# Fitting a nanobody to a STAS domain

How does a binder cover a hydrophobic patch when charged side chains lie right beside it? Nonpolar surface gains from being buried, while a charge taken out of water needs a partner. This site, on a STAS domain-containing protein from Planctomycetaceae, poses both demands.

Target sequence: MVENLEIFEVEVSAPNLVVVPQGSTLQFLYSNVQTESNKVLRLFDAPEIKNVIIDLSKVDYLDSIIIGSIIRLLQRARQTGGQAVFCNACENMQNILKCIKVGSLWPLFETREEAIAAINAN

Starting nanobody: QLQLVESGGGLVQAGGSMRLSCAASGFTNVYRFGWHRQAPGKQRELVAKILADSTYYDDSVKGRFTISRDNTKNTVYLQMNSLKVEDTAVYYCAAYTLGRYGTEQYWGQGTQVTVSS

Predicted starting complex, target first:
């Protein structure tokens, strides 16, 4: 269990880590972004955690600071040989990911179920 | 060499049944199979898809068509019952794999299904 997270909700089901950005951008949340991001990144210190799934079901917008933290998580999983993917992006989030060219670097699935199936097939 | 080969198409009377098969050779990591169809002058449309045990059906075929897969043979099936003239189309098998940067989609050559009244 990872406690005291506000920006990210985390579900651990080894080998998968599901990260759900919450999307509320309050000024005090920005002061916690580095701290929360580092807490989530440390979950990859456990050898049984390999993959990350970023579930965008709670957001229709993300600022560049939160997107940067998400990219750090995706990069960590890939660097350790795991799979890193997005899922559940609404149309606005799909457009944002396309505009910043994130969608060409990490796969995007319509649903979490499809993302998990794809990861498990590998 | 990755290859999808459909079989089982042909001519059937309305109200009849037909089973399509799609053999996937060379694949080791297919996470999704789909059956699509394309009627003359229309766009190709998704008919059914299967993940692990989860299935989806287009509303026009719910209750009549069943998709299934045999992972030991890397084969996907479409059982089509209560066929209608409107089901006449070329049916295509699709397979989806997860690469480093995205999903990859593969298509078969298609098999003709003709439903006569």
């Amino acid at each position: 269990m990872v406690e005291n997270l506000e920006i990210f909700e985390v579900e651990v089901s080894a080998p998968n880590l599901v990260v759900v950005p919450q999307g509320s951008t309050l000024q005090f949340l920005y002061s916690n972004v580095q701290t929360e991001s580092n807490k989530v990144l440390r979950l990859f210190d456990a050898p049984e955690i390999k993959n990350v799934i970023i579930d965008l079901s709670k957001v229709d917008y993300l600022d560049s600071i939160i997107i940067g933290s998400i990219i750090r998580l995706l990069q960590r999983a890939r660097q350790t040989g795991g799979q890193a993917v997005f899922c559940n992006a609404c149309e606005n989030m799909q457009n944002i990911l396309k505009c910043i060219k994130v969608g060409s670097l990490w796969p995007l699935f319509e649903t979490r179920e499809e993302a998990i199936a794809a990861i498990n097939a590998n | 060499q990755l290859q999808l080969v459909e079989s089982g198409g042909g001519l059937v009377q309305a109200g009849g049944s037909m089973r399509l098969s799609c053999a996937a050779s060379g694949f080791t990591n297919v996470y999704r199979f789909g059956w699509h169809r394309q009627a003359p002058g229309k766009q190709r449309e998704l008919v059914a898809k299967i993940l692990a045990d989860s299935t989806y059906y287009d509303d026009s075929v719910k209750g009549r068509f069943t998709i299934s897969r045999d992972n030991t043979k890397n084969t996907v099936y479409l059982q089509m019952n209560s066929l209608k003239v409107e089901d006449t189309a070329v049916y295509y098998c699709a397979a989806y794999t997860l690469g480093r940067y995205g999903t990859e989609q593969y298509w078969g050559q298609g098999t003709q299904v003709t439903v006569s009244s």

All structures and outcomes here come from computational prediction of the interface, not from measurement. Numbering is sequential along each chain and follows no antibody scheme. Each round makes substitutions in the parent, the best nanobody so far, whose binding loops are CDR1, CDR2 and CDR3.

## p.Asn29Tyr/p.Tyr31Gly

In CDR1, Asn29 hydrogen-bonds to target Asn122, and Tyr31 lies against target Phe109, Glu114, Ala117 and Ala118. What if the first gains a ring and the second loses its side chain?

The pair is expected to reduce affinity sharply. No reliable binding pose emerges. Glycine probably leaves the patch uncovered, though either substitution could be responsible.

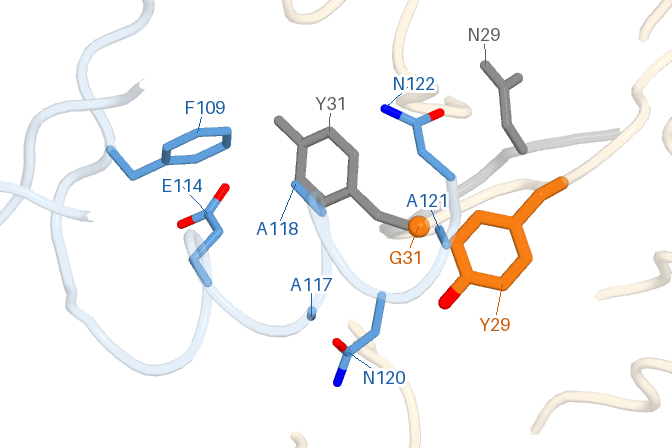
p.Asn29Tyr/p.Tyr31Gly on the parent's pose, with old side chains gray, new ones orange, and target residues, including Phe109 and Asn122, blue. In every panel, a dashed line is a polar contact in that particular model; some don't hold up in repeat predictions, and the text doesn't count them.

## p.Leu98Val

Leu98 in CDR3 nestles among target Gln83, Pro107, Phe109, Ala118 and Ile119. How does the smaller valine fare?

It is expected to reduce affinity greatly, and the nanobody's placement becomes uncertain. Valine branches next to the backbone and may be too short to fill this mostly nonpolar site.

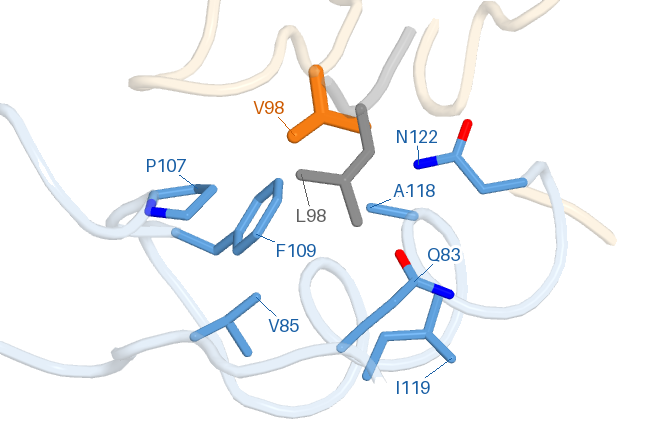
p.Leu98Val among target Pro107, Phe109 and Ile119.

## p.Asn29Ile/p.Tyr101Phe

Asn29 bonds to target Asn122, while Tyr101 in CDR3 grazes target Ser104 and Pro107. What follows when both become nonpolar?

A large reduction in affinity is expected. The complex is too uncertain for contacts to be read, but isoleucine's lack of a hydrogen-bonding group may contribute.

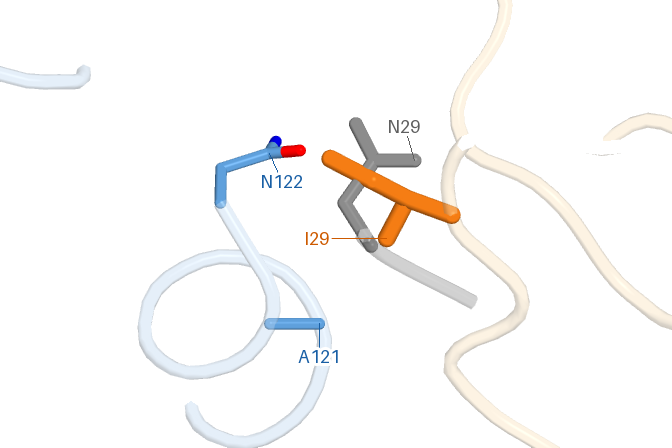
p.Asn29Ile beside target Ala121 and Asn122.

## p.Lys49Ala/p.Gly99Val

Lys49 in CDR2 brushes target Glu110 and Glu114, and Gly99 in CDR3 has no consistent partner. Do these positions accept alanine and valine?

Together they are expected to reduce affinity severely, leaving no dependable pose. Losing a positive charge near the glutamates could matter, as could restricting the loop's backbone.

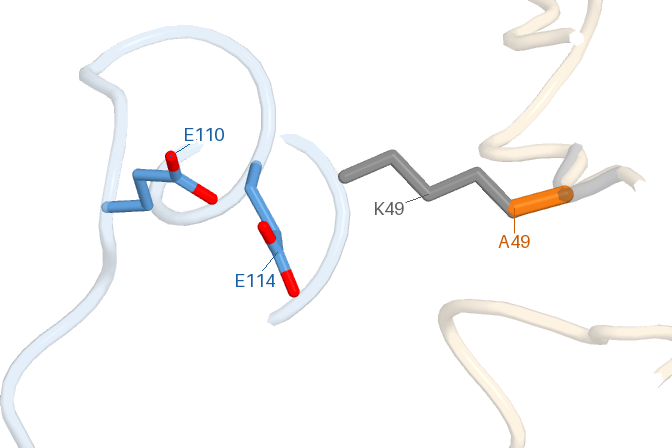
p.Lys49Ala on the parent's pose, near target Glu110 and Glu114.

## p.Leu98Met

Leu98 still meets target Gln83, Pro107, Phe109, Ala118 and Ile119. What does the longer, unbranched methionine do here?

This substitution is expected to enhance affinity, and the variant becomes the parent. Met98 keeps those partners and also reaches target Asn122. Elsewhere, binder Lys49 gains a salt bridge to target Glu114, while binder Tyr31 stops packing against that glutamate. Taken with valine, the result suggests that this site rewards reach and flexibility.

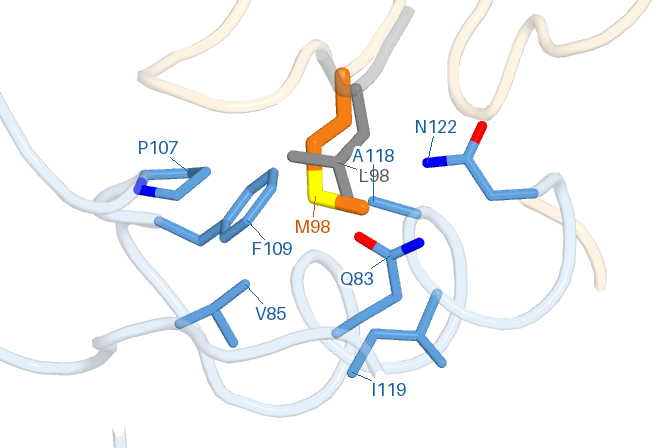
p.Leu98Met among target Gln83, Phe109, Ile119 and Asn122.

## p.Asn29Gln/p.Tyr31Phe

Asn29 bonds to target Asn122, and Tyr31 covers target Phe109, Ala117 and Ala118. What comes of lengthening the amide and removing the ring's hydroxyl?

These modest changes are expected to reduce affinity greatly. Gln29 keeps the bond and packs against target Ala121 and Asn122, while Phe31 retains the ring's partners. Contacts shift elsewhere: binder Met98 loses target Gln83 and binder Arg100 its backbone hydrogen bond to target Arg78, although binder Tyr101 gains one to target Leu108. The cost may lie in this rearrangement.

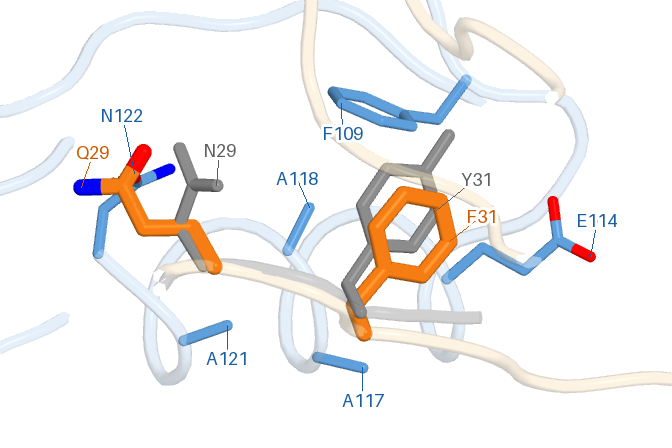
p.Asn29Gln/p.Tyr31Phe against target Phe109, Ala118 and Asn122.

## p.Tyr31Phe/p.Tyr101Lys

Tyr31 rests on target Phe109, Ala117 and Ala118, and Tyr101 on target Leu105. How do phenylalanine and lysine compare?

The expected effect is a steep reduction in affinity. Phe31 adds target Glu114 to its contacts, and Lys101 exchanges the Leu105 packing for a backbone hydrogen bond with target Leu108. Binder Arg100 loses its bond to target Arg78, and binder Thr103 leaves target Phe109, so CDR3 may be seated less well.

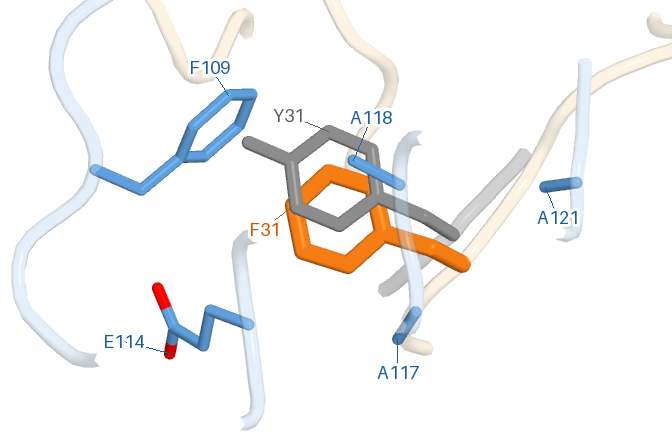
p.Tyr31Phe beside target Phe109, Glu114 and Ala117.

## p.Tyr31Phe/p.Tyr101Ser

What if the same substitution over target Phe109 is paired with a small serine in place of Tyr101, which leans on target Leu105?

This too is expected to reduce affinity markedly. Phe31 packs as in the previous round, but Ser101 only skims target Gly103, Ser104, Trp106 and Pro107. Lost CDR3 packing is one plausible cost. Tyr31's hydroxyl, absent in all three phenylalanine variants so far, is another.

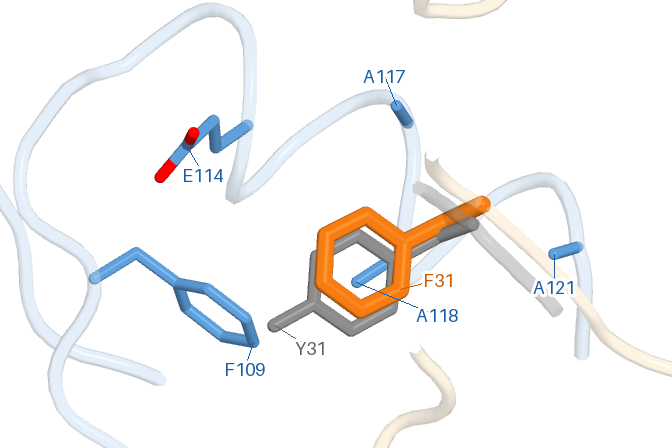
p.Tyr31Phe facing target Phe109, Ala117 and Ala118.

## p.Arg100Leu

Arg100 in CDR3 packs against target Arg78 and makes a backbone hydrogen bond to it, bringing two positive charges close. What does a neutral leucine change?

Leucine is expected to reduce affinity by a wide margin. It makes only glancing contact with target Leu105, Trp106 and Pro107. Binder Tyr101 picks up target Ser104, but binder Thr103 loses target Phe109. Arginine's packing and bonding apparently outweigh the repulsion.

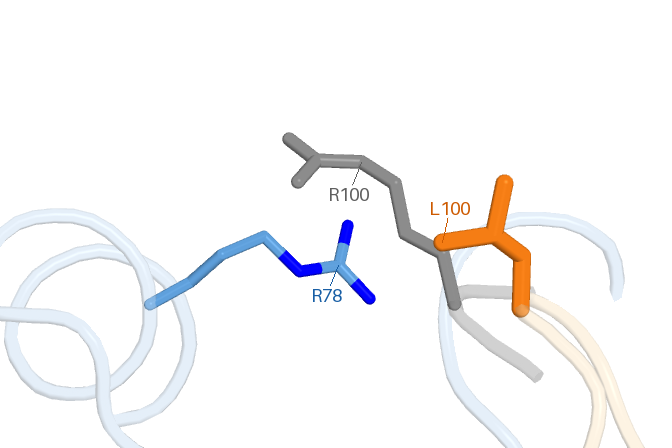
p.Arg100Leu next to target Arg78.

## p.Ser54Lys

Ser54 in CDR2 hydrogen-bonds to target Glu113. What happens when lysine offers that acid a positive charge?

The substitution is expected to reduce affinity. Lys54 does form the salt bridge, and binder Leu51 gains target Ala117. However, the binder loses Lys49's bridge to Glu114, Arg100's bond to Arg78 and Thr103's packing on Phe109. The new ion pair seems not to repay those losses.

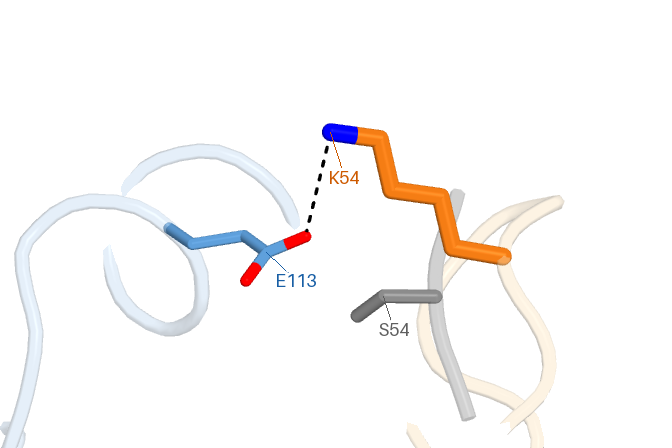
p.Ser54Lys next to target Glu113.

## p.Asn29Ser/p.Arg32His

Asn29 bonds to target Asn122, and Arg32, also in CDR1, forms a salt bridge with target Glu114. Can serine and histidine take over?

They are expected to reduce affinity drastically, and no trustworthy pose is found. Both are shorter, and histidine is mostly uncharged at neutral pH, so either polar link could be lost.

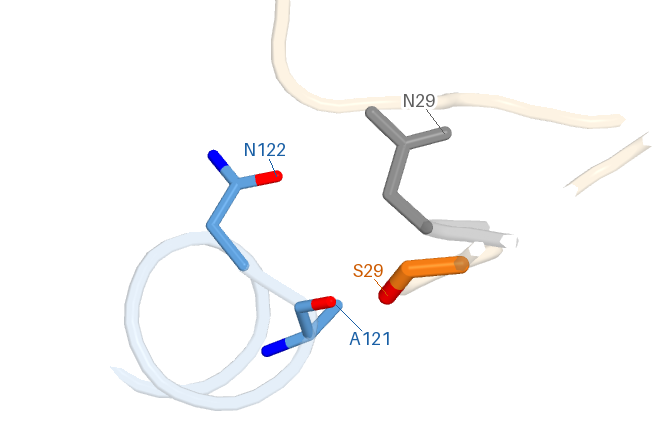
p.Asn29Ser on the parent's pose, near target Ala121 and Asn122.

## p.Val30Ile/p.Leu51Val

Val30 in CDR1 just reaches target Ala121, while Leu51 in CDR2 lies against target Glu113 and Glu114. What if the first grows and the second shrinks?

The combination is expected to enhance affinity, and both substitutions pass into the parent. Ile30 and Val51 keep their predecessors' partners, so the contacts neither explain the gain nor show which substitution supplies it.

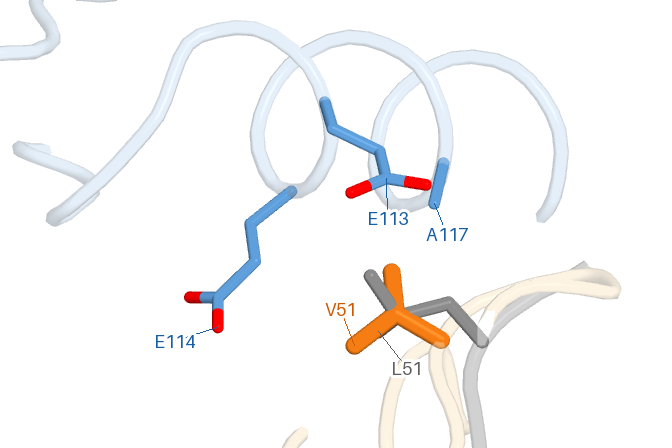
p.Leu51Val beside target Glu113, Glu114 and Ala117.

## p.Tyr31Phe/p.Lys49Arg

In this parent, Tyr31 touches target Phe109, Glu114, Ala117 and Ala118, and Lys49 pairs with Glu114. Is it enough to preserve the ring and the charge?

Even these close relatives are expected to reduce affinity strongly, with the binding geometry left unresolved. The missing hydroxyl is again a suspect, and arginine's broader tip may fit poorly.

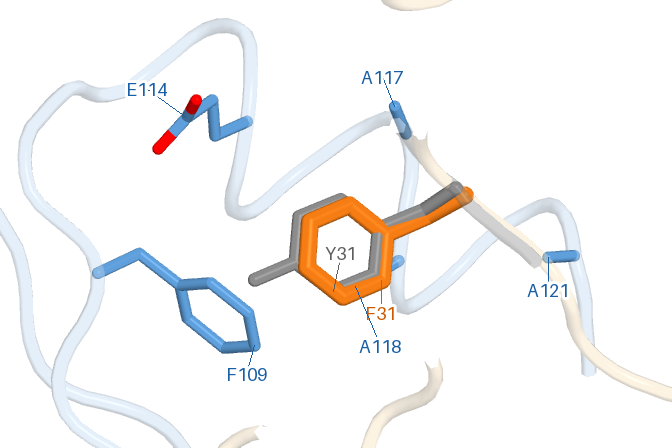
p.Tyr31Phe near target Phe109, Glu114 and Ala118.

## p.Tyr31Ala/p.Tyr101Arg

Tyr31 spans target Phe109 and the neighbouring helix, while Tyr101 contacts target Leu105. How does the nanobody respond to alanine and arginine in their places?

Affinity is expected to be much reduced. No convincing complex is predicted, perhaps because two aromatic packing surfaces disappear at once.

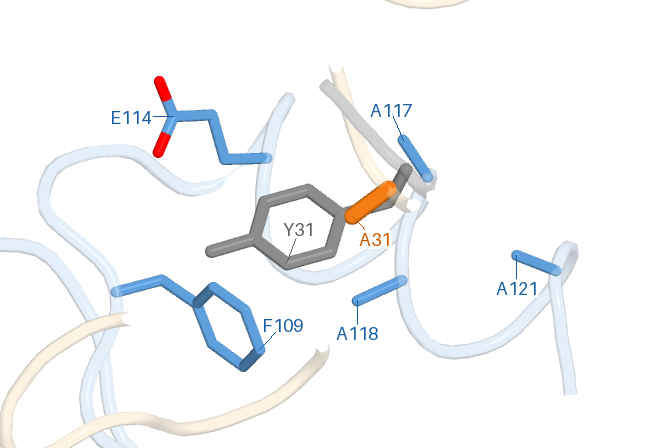
p.Tyr31Ala on the parent's pose, facing target Phe109, Ala117 and Ala118.

## p.Tyr31Asn/p.Ser54Arg

Tyr31 covers the patch around target Phe109, and Ser54 bonds to target Glu113. What do an amide and a long cation bring?

They are expected to reduce affinity heavily, and the pose becomes unreliable. Asparagine is probably poor cover for nonpolar surface, and arginine may share lysine's difficulty at position 54.

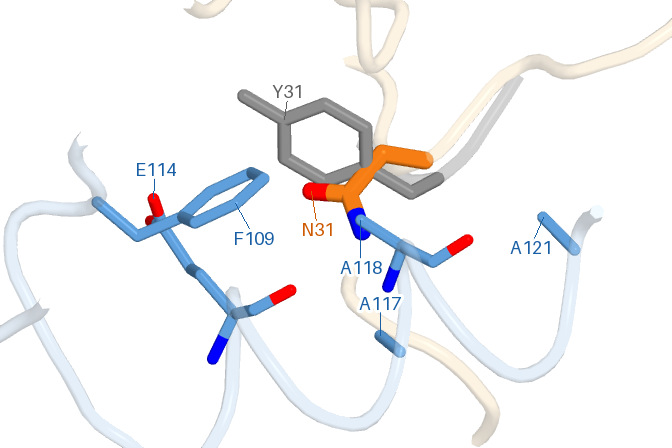
p.Tyr31Asn on the parent's pose, beside target Phe109 and Glu114.

## p.Lys49His

Lys49 makes a salt bridge with target Glu114. Can histidine stand in for it?

This substitution alone is expected to reduce affinity greatly. The nanobody cannot be placed with confidence. Histidine likely lacks both the reach and the steady charge that the bridge needs.

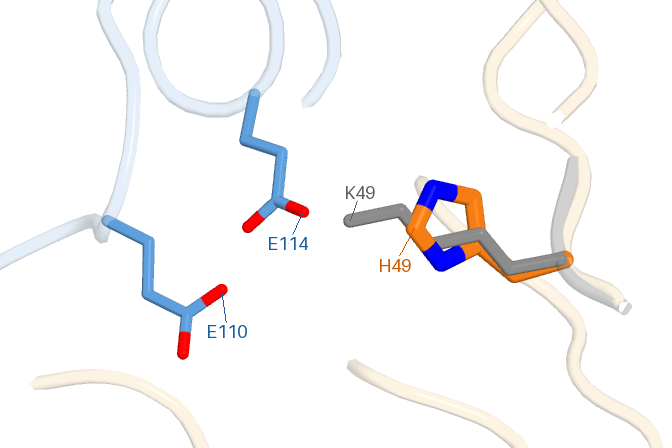
p.Lys49His on the parent's pose, near target Glu110 and Glu114.

## p.Arg32Lys/p.Gly102Arg

Arg32 pairs with target Glu114, and Gly102 in CDR3 lightly touches target Pro107. What results from swapping one cation and adding another?

An enhancement of affinity is expected, making this variant the parent. Lys32 keeps the salt bridge and also packs against Glu114, whereas Arg102 still only grazes Pro107. A closer fit at the glutamate is a plausible reason, but neither substitution is tested alone.

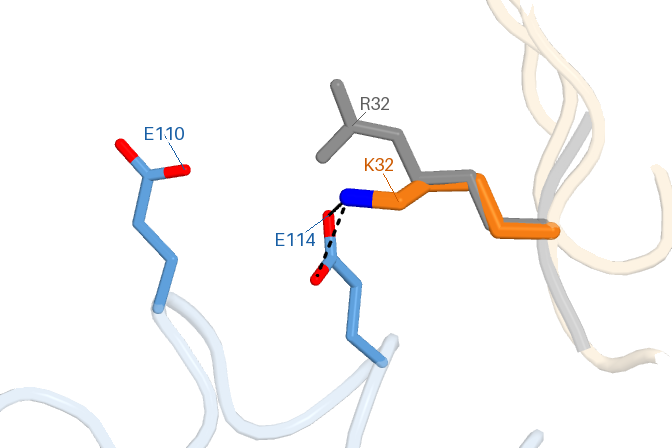
p.Arg32Lys beside target Glu110 and Glu114.

## p.Lys32Asn/p.Ser54Tyr

Lys32 now packs and pairs with target Glu114, and Ser54 bonds to target Glu113. How do asparagine and tyrosine suit these acids?

The pair is expected to reduce affinity sharply and yields no settled pose. Asparagine cannot form a salt bridge, and tyrosine may crowd the space that serine occupies.

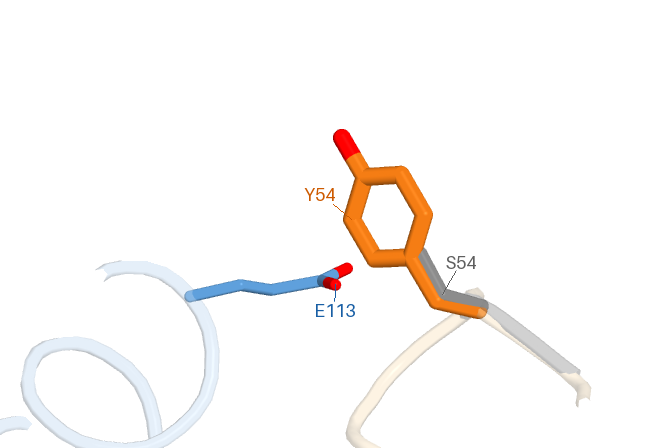
p.Ser54Tyr on the parent's pose, next to target Glu113.

## p.Thr28Val/p.Tyr31Asn

Thr28 in CDR1 has only marginal contact with target Ala121, while Tyr31 sits on target Phe109, Ala117 and Ala118. What if they become valine and asparagine?

A large reduction in affinity is expected, so the parent stays. The pose is too doubtful to inspect, but loss of the ring is a likely contributor.

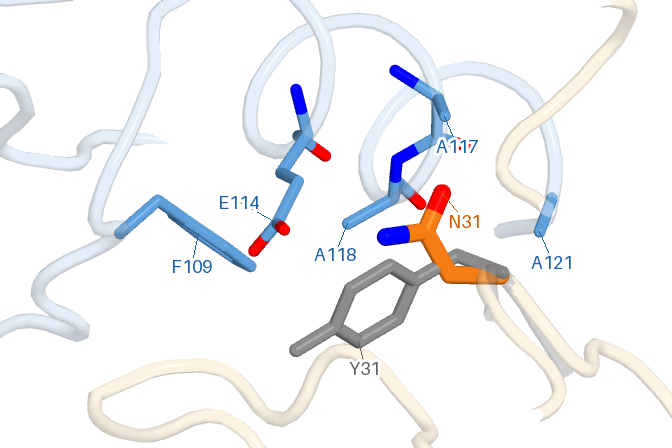
p.Tyr31Asn on the parent's pose, near target Phe109, Ala117 and Ala118.

## The resulting nanobody

The best design overall carries p.Val30Ile/p.Arg32Lys/p.Leu51Val/p.Leu98Met/p.Gly102Arg. Together these substitutions are expected to enhance affinity greatly over the starting nanobody, and the interface is predicted with confidence.

Final sequence: QLQLVESGGGLVQAGGSMRLSCAASGFTNIYKFGWHRQAPGKQRELVAKIVADSTYYDDSVKGRFTISRDNTKNTVYLQMNSLKVEDTAVYYCAAYTMGRYRTEQYWGQGTQVTVSS

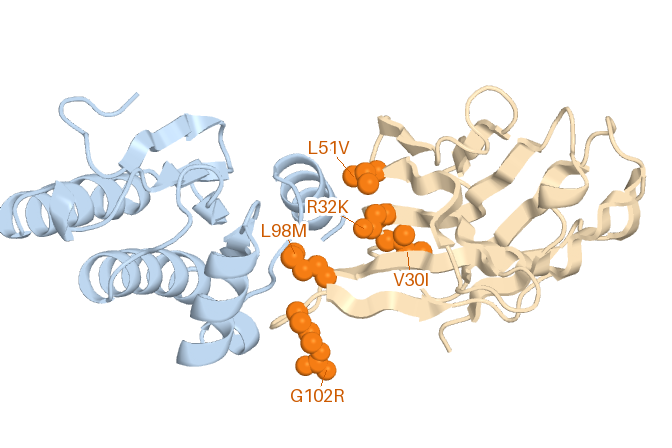
The final complex, with the target pale blue, the binder pale orange and the substituted side chains as orange spheres.

## What this target wants

The predictions favor a long, flexible hydrophobic side chain at binder position 98, against target Pro107, Phe109, Ala118 and Ile119. Methionine does better there than leucine, and valine far worse. They also favor keeping Tyr31 over target Phe109 and the helix alanines, and Asn29 bonded to target Asn122. Every variant altering either fares much worse, though each carries a second substitution.

Along the acidic helix, the favored binder offers Lys32 and Lys49 to target Glu114, packs Val51 against Glu113 and Glu114, and hydrogen-bonds to Glu113 through the small Ser54. In CDR3, it keeps Arg100 on target Arg78, Tyr101 on target Leu105 and Thr103 on target Phe109.

The predictions argue against shrinking positions 31 and 98, removing the positive charges facing Glu114, or enlarging position 54. They also discourage judging a substitution by charge alone: adding a salt bridge at 54 and removing a repulsion at 100 are both expected to reduce affinity, and both come with lost contacts elsewhere.